The target is the sulfur reduction protein DsrE from Pseudomonadota, or possibly one domain of it: MILFILNNQPYDGSDKTYNALRLIKNVHQKGEEVNVFLMSDAVDLAREATQKPDFYDYDLVAMLKALYDDGADLKVCGTCMARCGINKNQPYFSDDVKGTMDILGDWTIAATKVVTF

The starting binder is an antibody Fv: VH: EVKLVESGPELKKPGETVKISCKASGFTFTRSASNWVKQAPGKGLKWMGWIDIGTGKPTYADDFKGRFAFSLETSASTAYLQINNLKNEDTATYFCARGKGRYSPLSYWGQGTTLTVSS VL: DIVMTQAPATLSVTPGDRVSLSCRASQSIDNYLYWYQQKSHESPRLLLKYIFLRASGIPSRFSGSGSGSDFTLTINSVEPEDVGMYYCQNYKNGRLTFGGGTKLEIK

In silico complex, binder last:
């Protein structure tokens, strides 16, 4: 299993989140199990309220959801859910994405590689 | 809901051919592999190999090179195990099994197909 | 090829016992070590993945440990429903290998 930890706000004027999702998709397509943990302002990537801005070519929320629906494990930092992101206090696209530091710790220990963005 | 449903029990004679099917439903996983696992009566699980869902490329365990063939009908979401020139030692339950990806643990199992080969 | 050796072959226990099932690989296998339960006349069920991570719906009484070539499945307090076969399985170099299994039964 390969663990991806995302920290950056989606649509922050950079391609960091897009490149993370491209790598996650590529690794998943090579047959490896992928686990994605969203921390800090990256929690917005899994919120219903997060919309693709007109200036951007890619729907990053849709890209994450496609990976989640295709079997990627997704967790969102529980302490960040109410406090982080520009869409704080808005609902997530699934009720089962709530993650804990204990889950992140277990995933970090179990992973063969950990990649952060 | 992800589900694997195998074809019904088979009764065969030595030298005959059998083709076991495994129909997948609810699978959205694009890079999974359909694994085949043999369990002889009273024995343990033995991995026979897999077929890659995306490429259709089979991989066989060493003991299953020869009389065994994996195939895939993607339009029907169905994987097949064919056993040619059946022998008495082919008497077993055959499971299909899949994970979320090719190298993932086997989270999904068919109900098993019982094959009896007797003269 | 990797050989997976499980011990004991059969384990007879009383409900409530803490039990440990051994799995040894013939060489180091990283974190690709999984555990399956098979009850009589049923398909195998995934219990643990990556040595210690419980699969969805698996009770907390099941735990895993080990590293390298030596791995253990522990059941903290055996329940009557835990009767069955337990298999370890590794993935390495494009190949899956099952251990011979441990039969868990109630006295």
């Amino acid at each position: 299993m390969i663990l991806f930890i995302l920290n950056n706000q989606p649509y922050d004027g950079s391609d960091k989140t897009y490149n993370a999702l491209r790598l996650i998709k590529n690794v998943h397509q090579k047959g490896e199990e992928v686990n994605v943990f969203l921390m800090s302002d990256a929690v917005d990537l899994a919120r219903e309220a997060t919309q693709k801005p007109d200036f951007y070519d890619y729907d990053l929320v849709a890209m994450l959801k496609a990976l989640y629906d295709d079997g990627a494990d997704l967790k969102v930092c529980g302490t960040c859910m109410a406090r982080c992101g520009i869409n704080k206090n808005q609902p997530y696209f699934s009720d089962d994405v709530k993650g804990t530091m204990d889950i992140l710790g277990d995933w970090t220990i179990a992973a063969t590689k950990v990649v952060t963005f | 809901e992800v589900k694997l449903v195998e074809s019904g029990p088979e009764l065969k004679k030595p030298g005959e051919t059998v083709k076991i099917s495994c129909k997948a439903s609810g699978f959205t996983f694009t890079r999974s592999a359909s694994n085949w696992v043999k369990q002889a009566p009273g024995k343990g699980l033995k991995w026979m190999g897999w077929i890659d869902i995306g490429t259709g490329k089979p991989t066989y365990a060493d003991d299953f090179k020869g009389r065994f063939a994996f195939s895939l009908e993607t339009s029907a979401s169905t994987a097949y195990l064919q056993i040619n020139n059946l022998k008495n030692e082919d008497t077993a339950t055959y499971f299909c099994a899949r994970g979320k990806g090719r190298y993932s643990p086997l989270s999904y199992w068919g109900q098993g197909t019982t094959l009896t080969v007797s003269s | 090829d990797i050989v997976m050796t499980q011990a004991p072959a059969t384990l007879s226990v009383t409900p409530g016992d803490r039990v440990s099932l051994s799995c040894r690989a013939s060489q180091s296998i990283d974190n690709y070590l999984y555990w399956y339960q098979q009850k009589s006349h049923e398909s195998p069920r995934l219990l643990l993945k990556y040595i210690f991570l419980r699969a969805s719906g698996i009770p907390s009484r099941f735990s895993g440990s080990g590293s390298g070539s030596d791995f253990t499945l522990t059941i903290n307090s055996v329940e009557p429903e835990d009767v069955g076969m337990y298999y370890c399985q590794n993935y390495k170099n494009g190949r899956l290998t099952f251990g011979g299994g441990t039969k868990l039964e109630i006295k």

The site includes a target loop, Gly31 to Glu33, and the helix leading into it, which carries Lys25, His28, Gln29 and Lys30. CDR-H3 lies along this loop, while CDR-H1 reaches target Gln29 and Asp69 to Gly71. VL meets the loop's two glutamates, along with target Met1, Asp73 and the helix spanning Asp106 to Ala110.

All structures and binding effects here are computed, so experiments might show something different. Binder residues are marked VH or VL and numbered sequentially along each chain, without an antibody numbering scheme. Each round is compared with the incumbent, the best design so far.

Round 1 tries VH Arg102→Tyr + VL Tyr50→Phe. The arginine hydrogen-bonds to the backbone of target Lys30 and Gly31, while the tyrosine rests against target Met1 and Glu33 and hydrogen-bonds to the latter. The variant ranks worse than the starting design, which stays. Its pose is too uncertain to read contacts from. Phenylalanine lacks the hydroxyl that bonds to Glu33, a possible cost, but either replacement could be responsible.

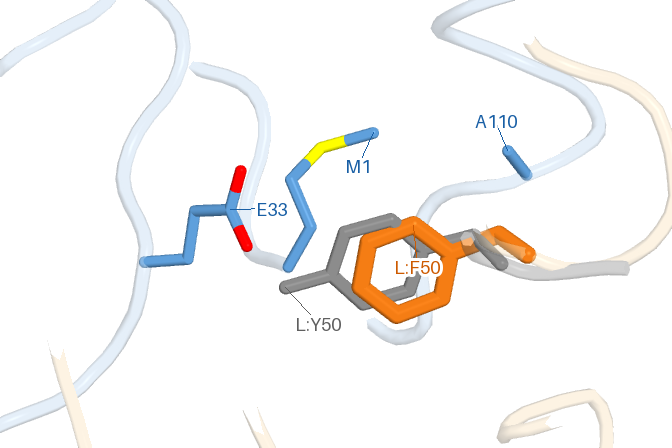
VL Tyr50→Phe beside target Met1, Glu33 and Ala110, with the old side chain in gray, the new one in orange and target residues in blue. Only one of the repeated predictions is pictured each time, with dashes for its possible hydrogen bonds; the text goes by what most predictions agree on, which may be fewer bonds.

Round 2 pairs VH Thr28→Tyr + VL Tyr50→Ile. The threonine hydrogen-bonds to the backbone of target Asp69, and VL Tyr50 sits against target Met1 and Glu33. This pair scores far below the incumbent and is dropped. No reliable binding geometry emerges. Isoleucine offers neither ring nor hydroxyl, and a bulky tyrosine may fit poorly in the threonine's place, but both explanations are conjecture.

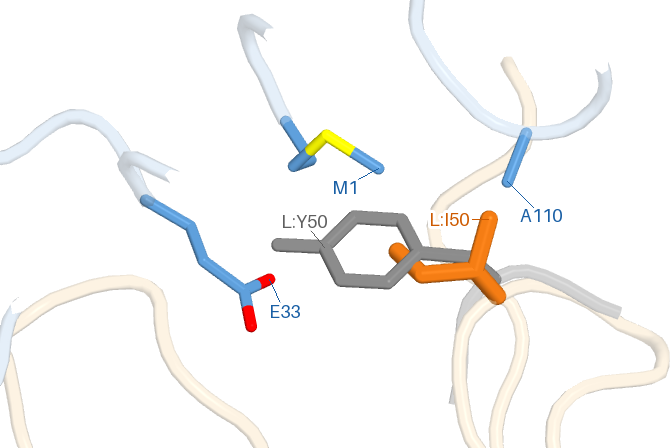
VL Tyr50→Ile with target Met1, Glu33 and Ala110.

Round 3 makes VH Gly101→Ala + VH Ser104→Ala in CDR-H3. The glycine only grazes target Gly31, and the serine lightly brushes Gly31 and Glu33. The modelled interaction gets much stronger, and this variant becomes the incumbent.

VH Ala104 now packs against target Glu33, while VH Ala101 just reaches His28 and Gly31 to Glu33. Nearby, the backbone of VH Lys100 gains a hydrogen bond to target His28, although VH Arg31 loses its bond to the backbone of Gln29. Alanine restricts backbone motion more than glycine and has no hydroxyl to desolvate, so the pair may settle CDR-H3 against the target loop. Their separate shares are unknown.

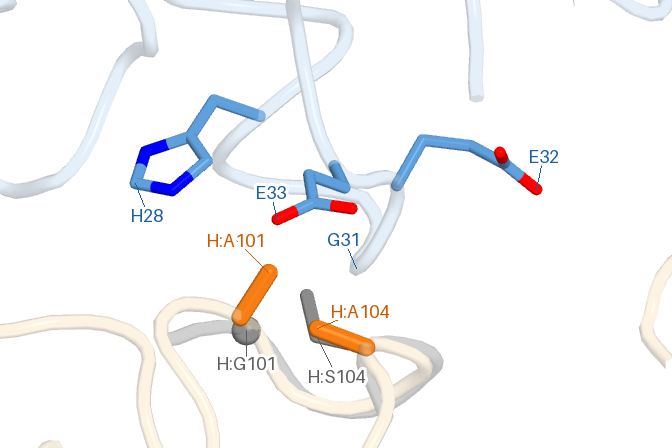
VH Gly101→Ala + VH Ser104→Ala with target His28, Gly31, Glu32 and Glu33.

Round 4 tests VH Tyr103→Gly + VL Leu53→Ala. The tyrosine lies against target Gly31 and shares a backbone hydrogen bond with it, and the leucine contacts target Asp106 and Ala110. The change is computed to be strongly unfavorable and is set aside. The variant cannot be placed with confidence. Both replacements remove packing surface, and glycine may also loosen CDR-H3.

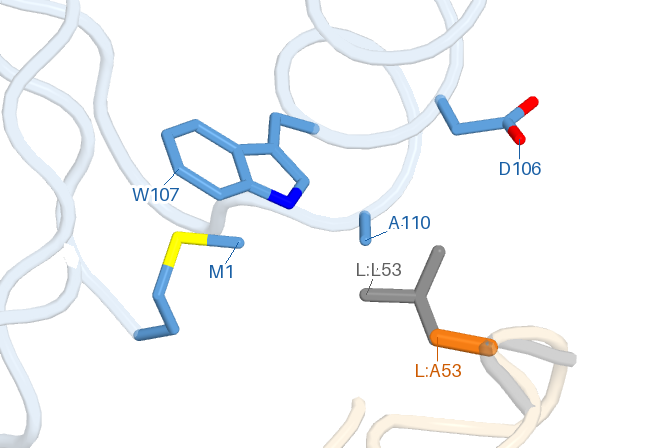
VL Leu53→Ala, overlaid on the incumbent's pose, with target Met1, Asp106, Trp107 and Ala110.

Round 5 combines VH Ala101→Gly + VL Phe52→Lys. The alanine lightly touches target His28 and the Gly31 loop, while the phenylalanine covers target Asp106, Ile109 and Ala110. The variant ranks far worse, leaving the incumbent in place. With no dependable pose, the cause stays open. Lysine probably substitutes poorly for a ring on this partly nonpolar helix face, and glycine restores flexibility to CDR-H3.

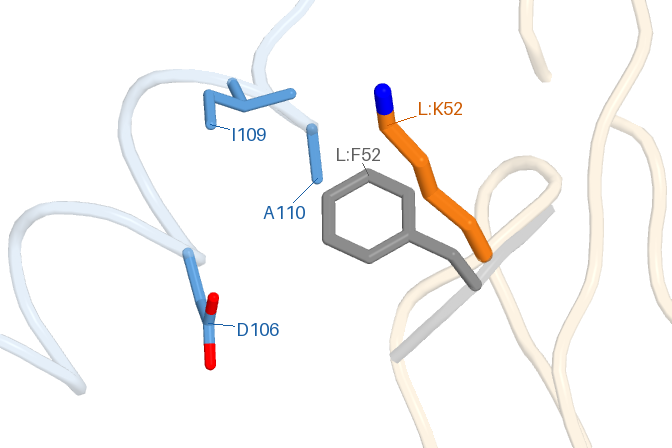
VL Phe52→Lys with target Asp106, Ile109 and Ala110.

Round 6 makes VH Arg102→Lys + VL Leu53→Phe. The arginine bonds to the backbone of target Lys30 and touches Gly31, and the leucine meets target Asp106 and Ala110. Together they are predicted to weaken binding greatly, so neither is kept.

VH Lys102 has a backbone bond with target Gly31 but no bond to Lys30, and VL Phe53 keeps the leucine's partners. Elsewhere, VL Lys49 loses its salt bridge to target Glu33, VL Phe52 leaves Asp106, and VH Lys100 loses its bond to His28. These scattered losses suggest a shifted interface, perhaps to accommodate the larger ring.

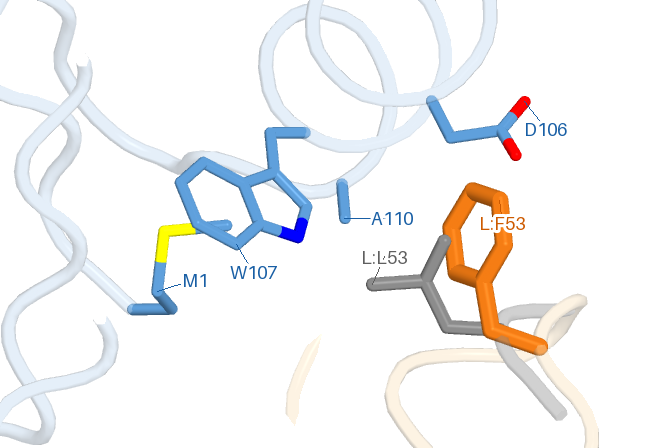
VL Leu53→Phe with target Met1, Asp106, Trp107 and Ala110.

Round 7 tries VH Ala101→Ser + VL Phe52→Lys, replacing the alanine that skims the target loop and the ring that covers target Asp106, Ile109 and Ala110. The result scores far below the incumbent and is discarded. VH Ser101 hydrogen-bonds to the backbone of target Gly31 and Glu33, but VL Lys52 touches only Ile109, and the bond from VH Lys100 to target His28 disappears. The new polar contacts apparently cannot repay these losses.

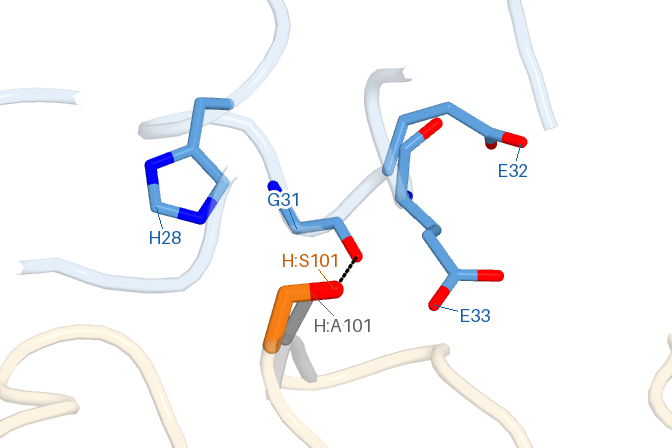
VH Ala101→Ser with target His28, Gly31, Glu32 and Glu33.

Round 8 introduces VH Arg31→Tyr + VH Tyr103→Leu. The arginine leans on target Gln29, and the tyrosine has its packing and backbone bond at target Gly31. The variant ranks better, and both replacements carry forward.

VH Tyr31 spreads across target His28 and Gln29 and hydrogen-bonds to Gln29. VH Leu103 preserves the Gly31 contacts and adds packing against Glu32. A ring with a polar tip seems to suit this helix surface, while the backbone bond evidently needs no aromatic side chain. Either replacement, or both, may supply the gain.

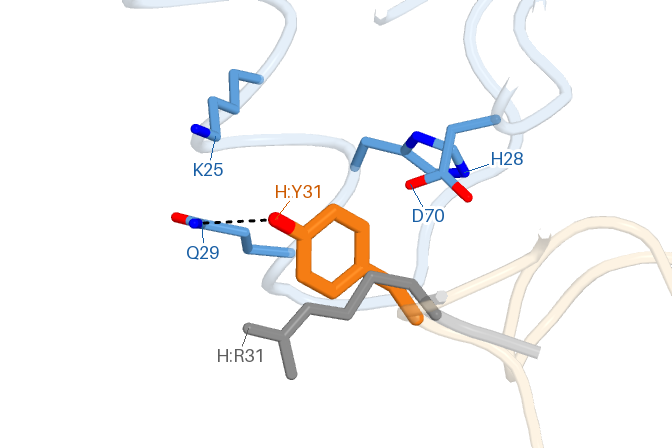
VH Arg31→Tyr with target Lys25, His28, Gln29 and Asp70.

Round 9 changes CDR-L2 with VL Phe52→Asn + VL Leu53→Tyr. Both old residues touch target Asp106 and Ala110, and the phenylalanine also reaches Ile109. The modelled interaction gets weaker, so the incumbent holds. VL Tyr53 keeps the leucine's contacts and adds packing and a hydrogen bond with target Trp107, but VL Asn52 finds no lasting partner. Uncovering the helix probably costs more than the tyrosine returns.

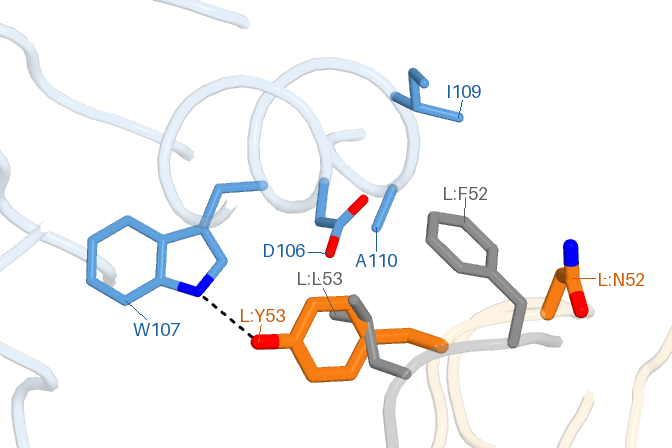
VL Phe52→Asn + VL Leu53→Tyr with target Asp106, Trp107, Ile109 and Ala110.

Round 10 tests VH Tyr31→Arg + VH Ala101→Gly. The tyrosine engages target His28 and Gln29, and in this incumbent the alanine packs against target Glu33. Binding is predicted to weaken sharply, and the pair is rejected.

VH Arg31 touches target Gln29 and bonds to its backbone but misses His28. VH Gly101 only brushes Gly31, and VH Lys100 loses its His28 bond, though VL Tyr32 gains contact with target Thr112. Releasing His28 and loosening the fit against the loop plausibly both contribute.

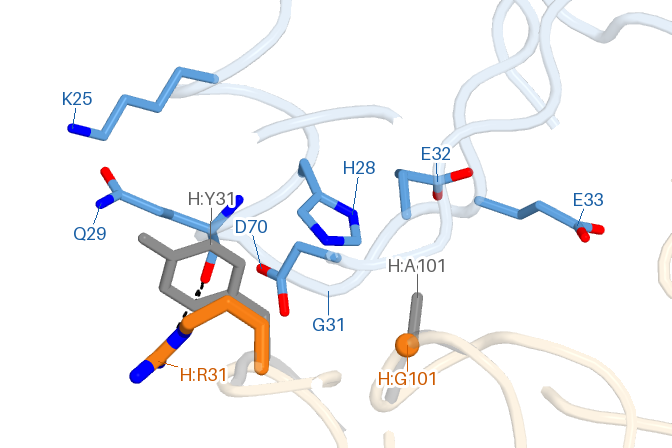
VH Tyr31→Arg + VH Ala101→Gly with target His28, Gln29, Gly31, Glu33 and their neighbors.

Round 11 makes VH Arg102→Leu + VH Leu103→Lys. Both old residues have packing and backbone bonds at target Gly31. The arginine also bonds to the backbone of Lys30, and the leucine touches Glu32. The combination is computed to be favorable and becomes the incumbent.

The Gly31 contacts survive at both positions, and VH Lys103 adds a salt bridge to target Glu32 while still lying against it. Lysine likely suits this spot because its aliphatic stem packs while its amine meets the acid, although its effect is not isolated. VH Leu102 gives up the Lys30 bond, which appears dispensable here.

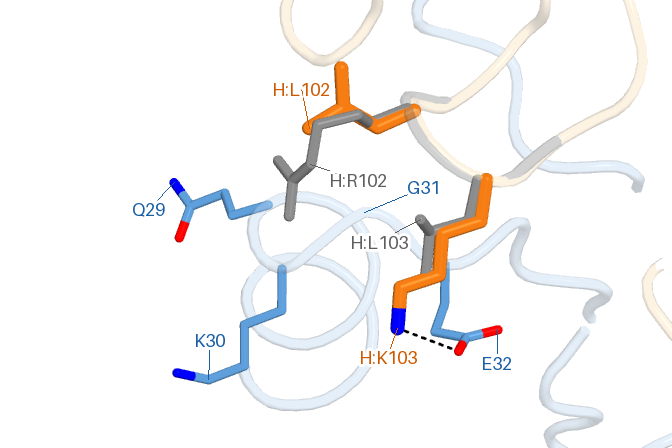
VH Arg102→Leu + VH Leu103→Lys with target Gln29, Lys30, Gly31 and Glu32.

Round 12 tries VH Ser107→Glu + VL Asn93→Asp, in CDR-H3 and CDR-L3. Neither old residue contacts the target consistently. The variant scores about level with the incumbent, which is retained. Neither new acid finds a partner, so the added charges probably sit too far away to matter.

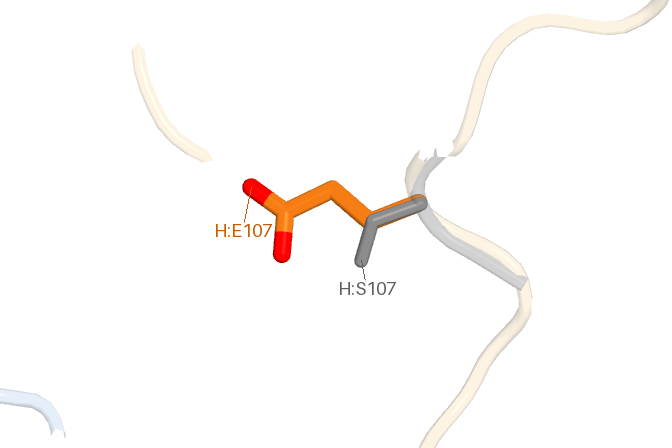
VH Ser107→Glu, with no target residue near enough to draw.

Round 13 pairs VH Phe29→Tyr + VH Gly54→Asp. The phenylalanine rests on target Asp70 and Gly71, while the CDR-H2 glycine has no regular contact. Predicted binding is essentially unchanged, and the incumbent stays. VH Tyr29 packs on the same residues and VH Asp54 remains unengaged, suggesting that the ring makes the contact and the hydroxyl adds little.

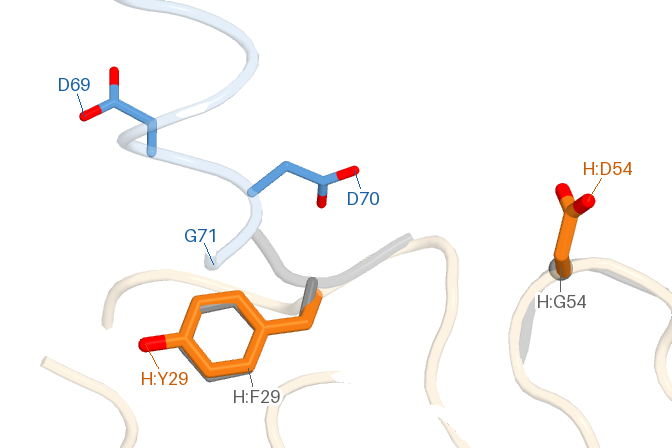
VH Phe29→Tyr + VH Gly54→Asp with target Asp69, Asp70 and Gly71.

Round 14 tests VH Tyr31→Leu + VL Tyr50→Gln. The VH tyrosine now spans target Lys25, His28 and Gln29, bonding to Gln29. The VL tyrosine touches target Met1 and Glu33, bonding to Glu33. The variant ranks worse and is not adopted.

VH Leu31 touches only target His28 and Gln29, VL Gln50 meets Met1 and Ala110, and VL Tyr32 stops packing against Glu32. Both replaced tyrosines' hydrogen bonds are gone, which, with the reduced packing, may explain the decline.

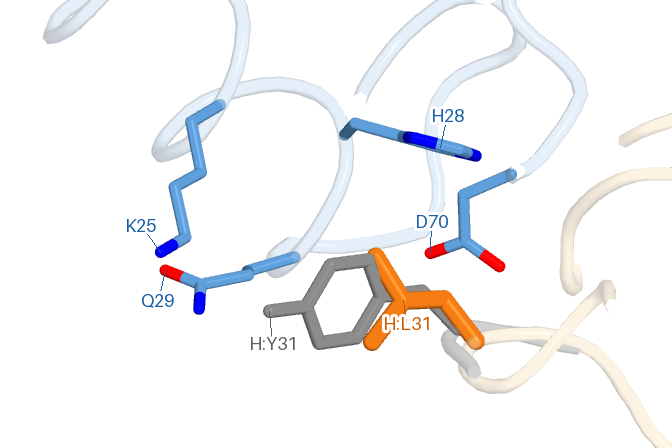
VH Tyr31→Leu with target Lys25, His28, Gln29 and Asp70.

Round 15 tries VH Tyr31→Trp + VL Tyr50→Phe, at the same tyrosines that bond to target Gln29 and Glu33. It scores below the incumbent, so both tyrosines stay.

VH Trp31 covers target His28 and Gln29, and VL Phe50 covers Met1 and Glu33, but neither forms a hydrogen bond. VH Ala101 and VL Tyr32 lose packing on the loop's glutamates, while VH Thr28 gains contact with target Asp69 and a bond to the backbone of Asp70. Aromatic bulk alone seems insufficient, and at least one of the hydroxyls probably matters.

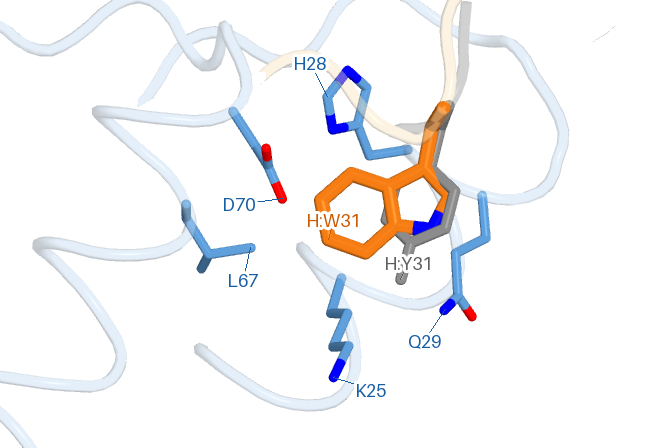
VH Tyr31→Trp with target Lys25, His28, Gln29, Leu67 and Asp70.

Round 16 makes VH Gly56→Ser + VH Lys57→Glu, at CDR-H2 positions with no persistent target contact. The ranking is about the same, and the incumbent is kept. The new residues also stay clear of the target. VH Lys103 and VL Tyr32 lose packing against target Glu32, a distant change with no obvious cause or evident cost.

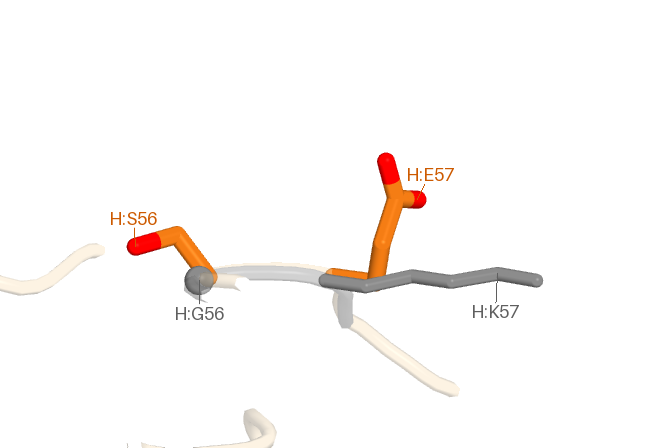
VH Gly56→Ser + VH Lys57→Glu, with no target residue close enough to show.

The best design is the one from round 11, which ranks far better than the start and has a confidently predicted interface. It carries VH Arg31→Tyr + VH Gly101→Ala + VH Arg102→Leu + VH Tyr103→Lys + VH Ser104→Ala.

Its sequence is: VH: EVKLVESGPELKKPGETVKISCKASGFTFTYSASNWVKQAPGKGLKWMGWIDIGTGKPTYADDFKGRFAFSLETSASTAYLQINNLKNEDTATYFCARGKALKAPLSYWGQGTTLTVSS VL: DIVMTQAPATLSVTPGDRVSLSCRASQSIDNYLYWYQQKSHESPRLLLKYIFLRASGIPSRFSGSGSGSDFTLTINSVEPEDVGMYYCQNYKNGRLTFGGGTKLEIK

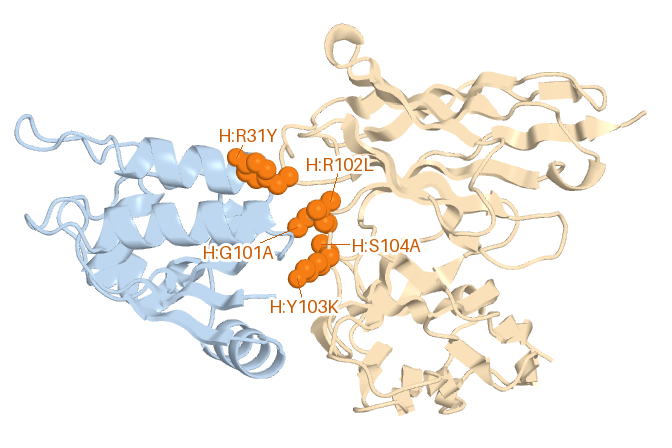
The whole final complex, with the target in pale blue, the binder in pale orange and side chains that differ from the start as orange spheres.

Because replacements come in pairs throughout, preferences at single positions are inferences. The predictions favor a CDR-H3 fitted closely to target Gly31 to Glu33, with alanines at VH 101 and 104, backbone bonds to Gly31 from VH 102 and 103, and lysine at VH 103 facing Glu32. Leucine serves at VH 102. The backbone bond from VH Lys100 to target His28 looks worth preserving, since its loss accompanies several large drops. In CDR-H1, they favor tyrosine at VH 31 against target Lys25, His28 and Gln29, and accept phenylalanine or tyrosine at VH 29, beside the bonds from VH Thr30 to target Asp70.

In VL, the predictions favor keeping Tyr50 to pack and bond at target Glu33, with hydrophobic VL Phe52 and VL Leu53 on the Asp106 to Ala110 helix. VL Asn31, Tyr32 and Lys49 supply further polar contacts but are untested. Changes at the noncontacting positions tried bring no predicted gain. The replacements to avoid are those seen in lower-ranked variants, chiefly glycine at VH 101 or 103, serine at VH 101, loss of tyrosine at VH 31 or VL 50, a polar or charged residue at VL 52, and a much smaller or aromatic one at VL 53.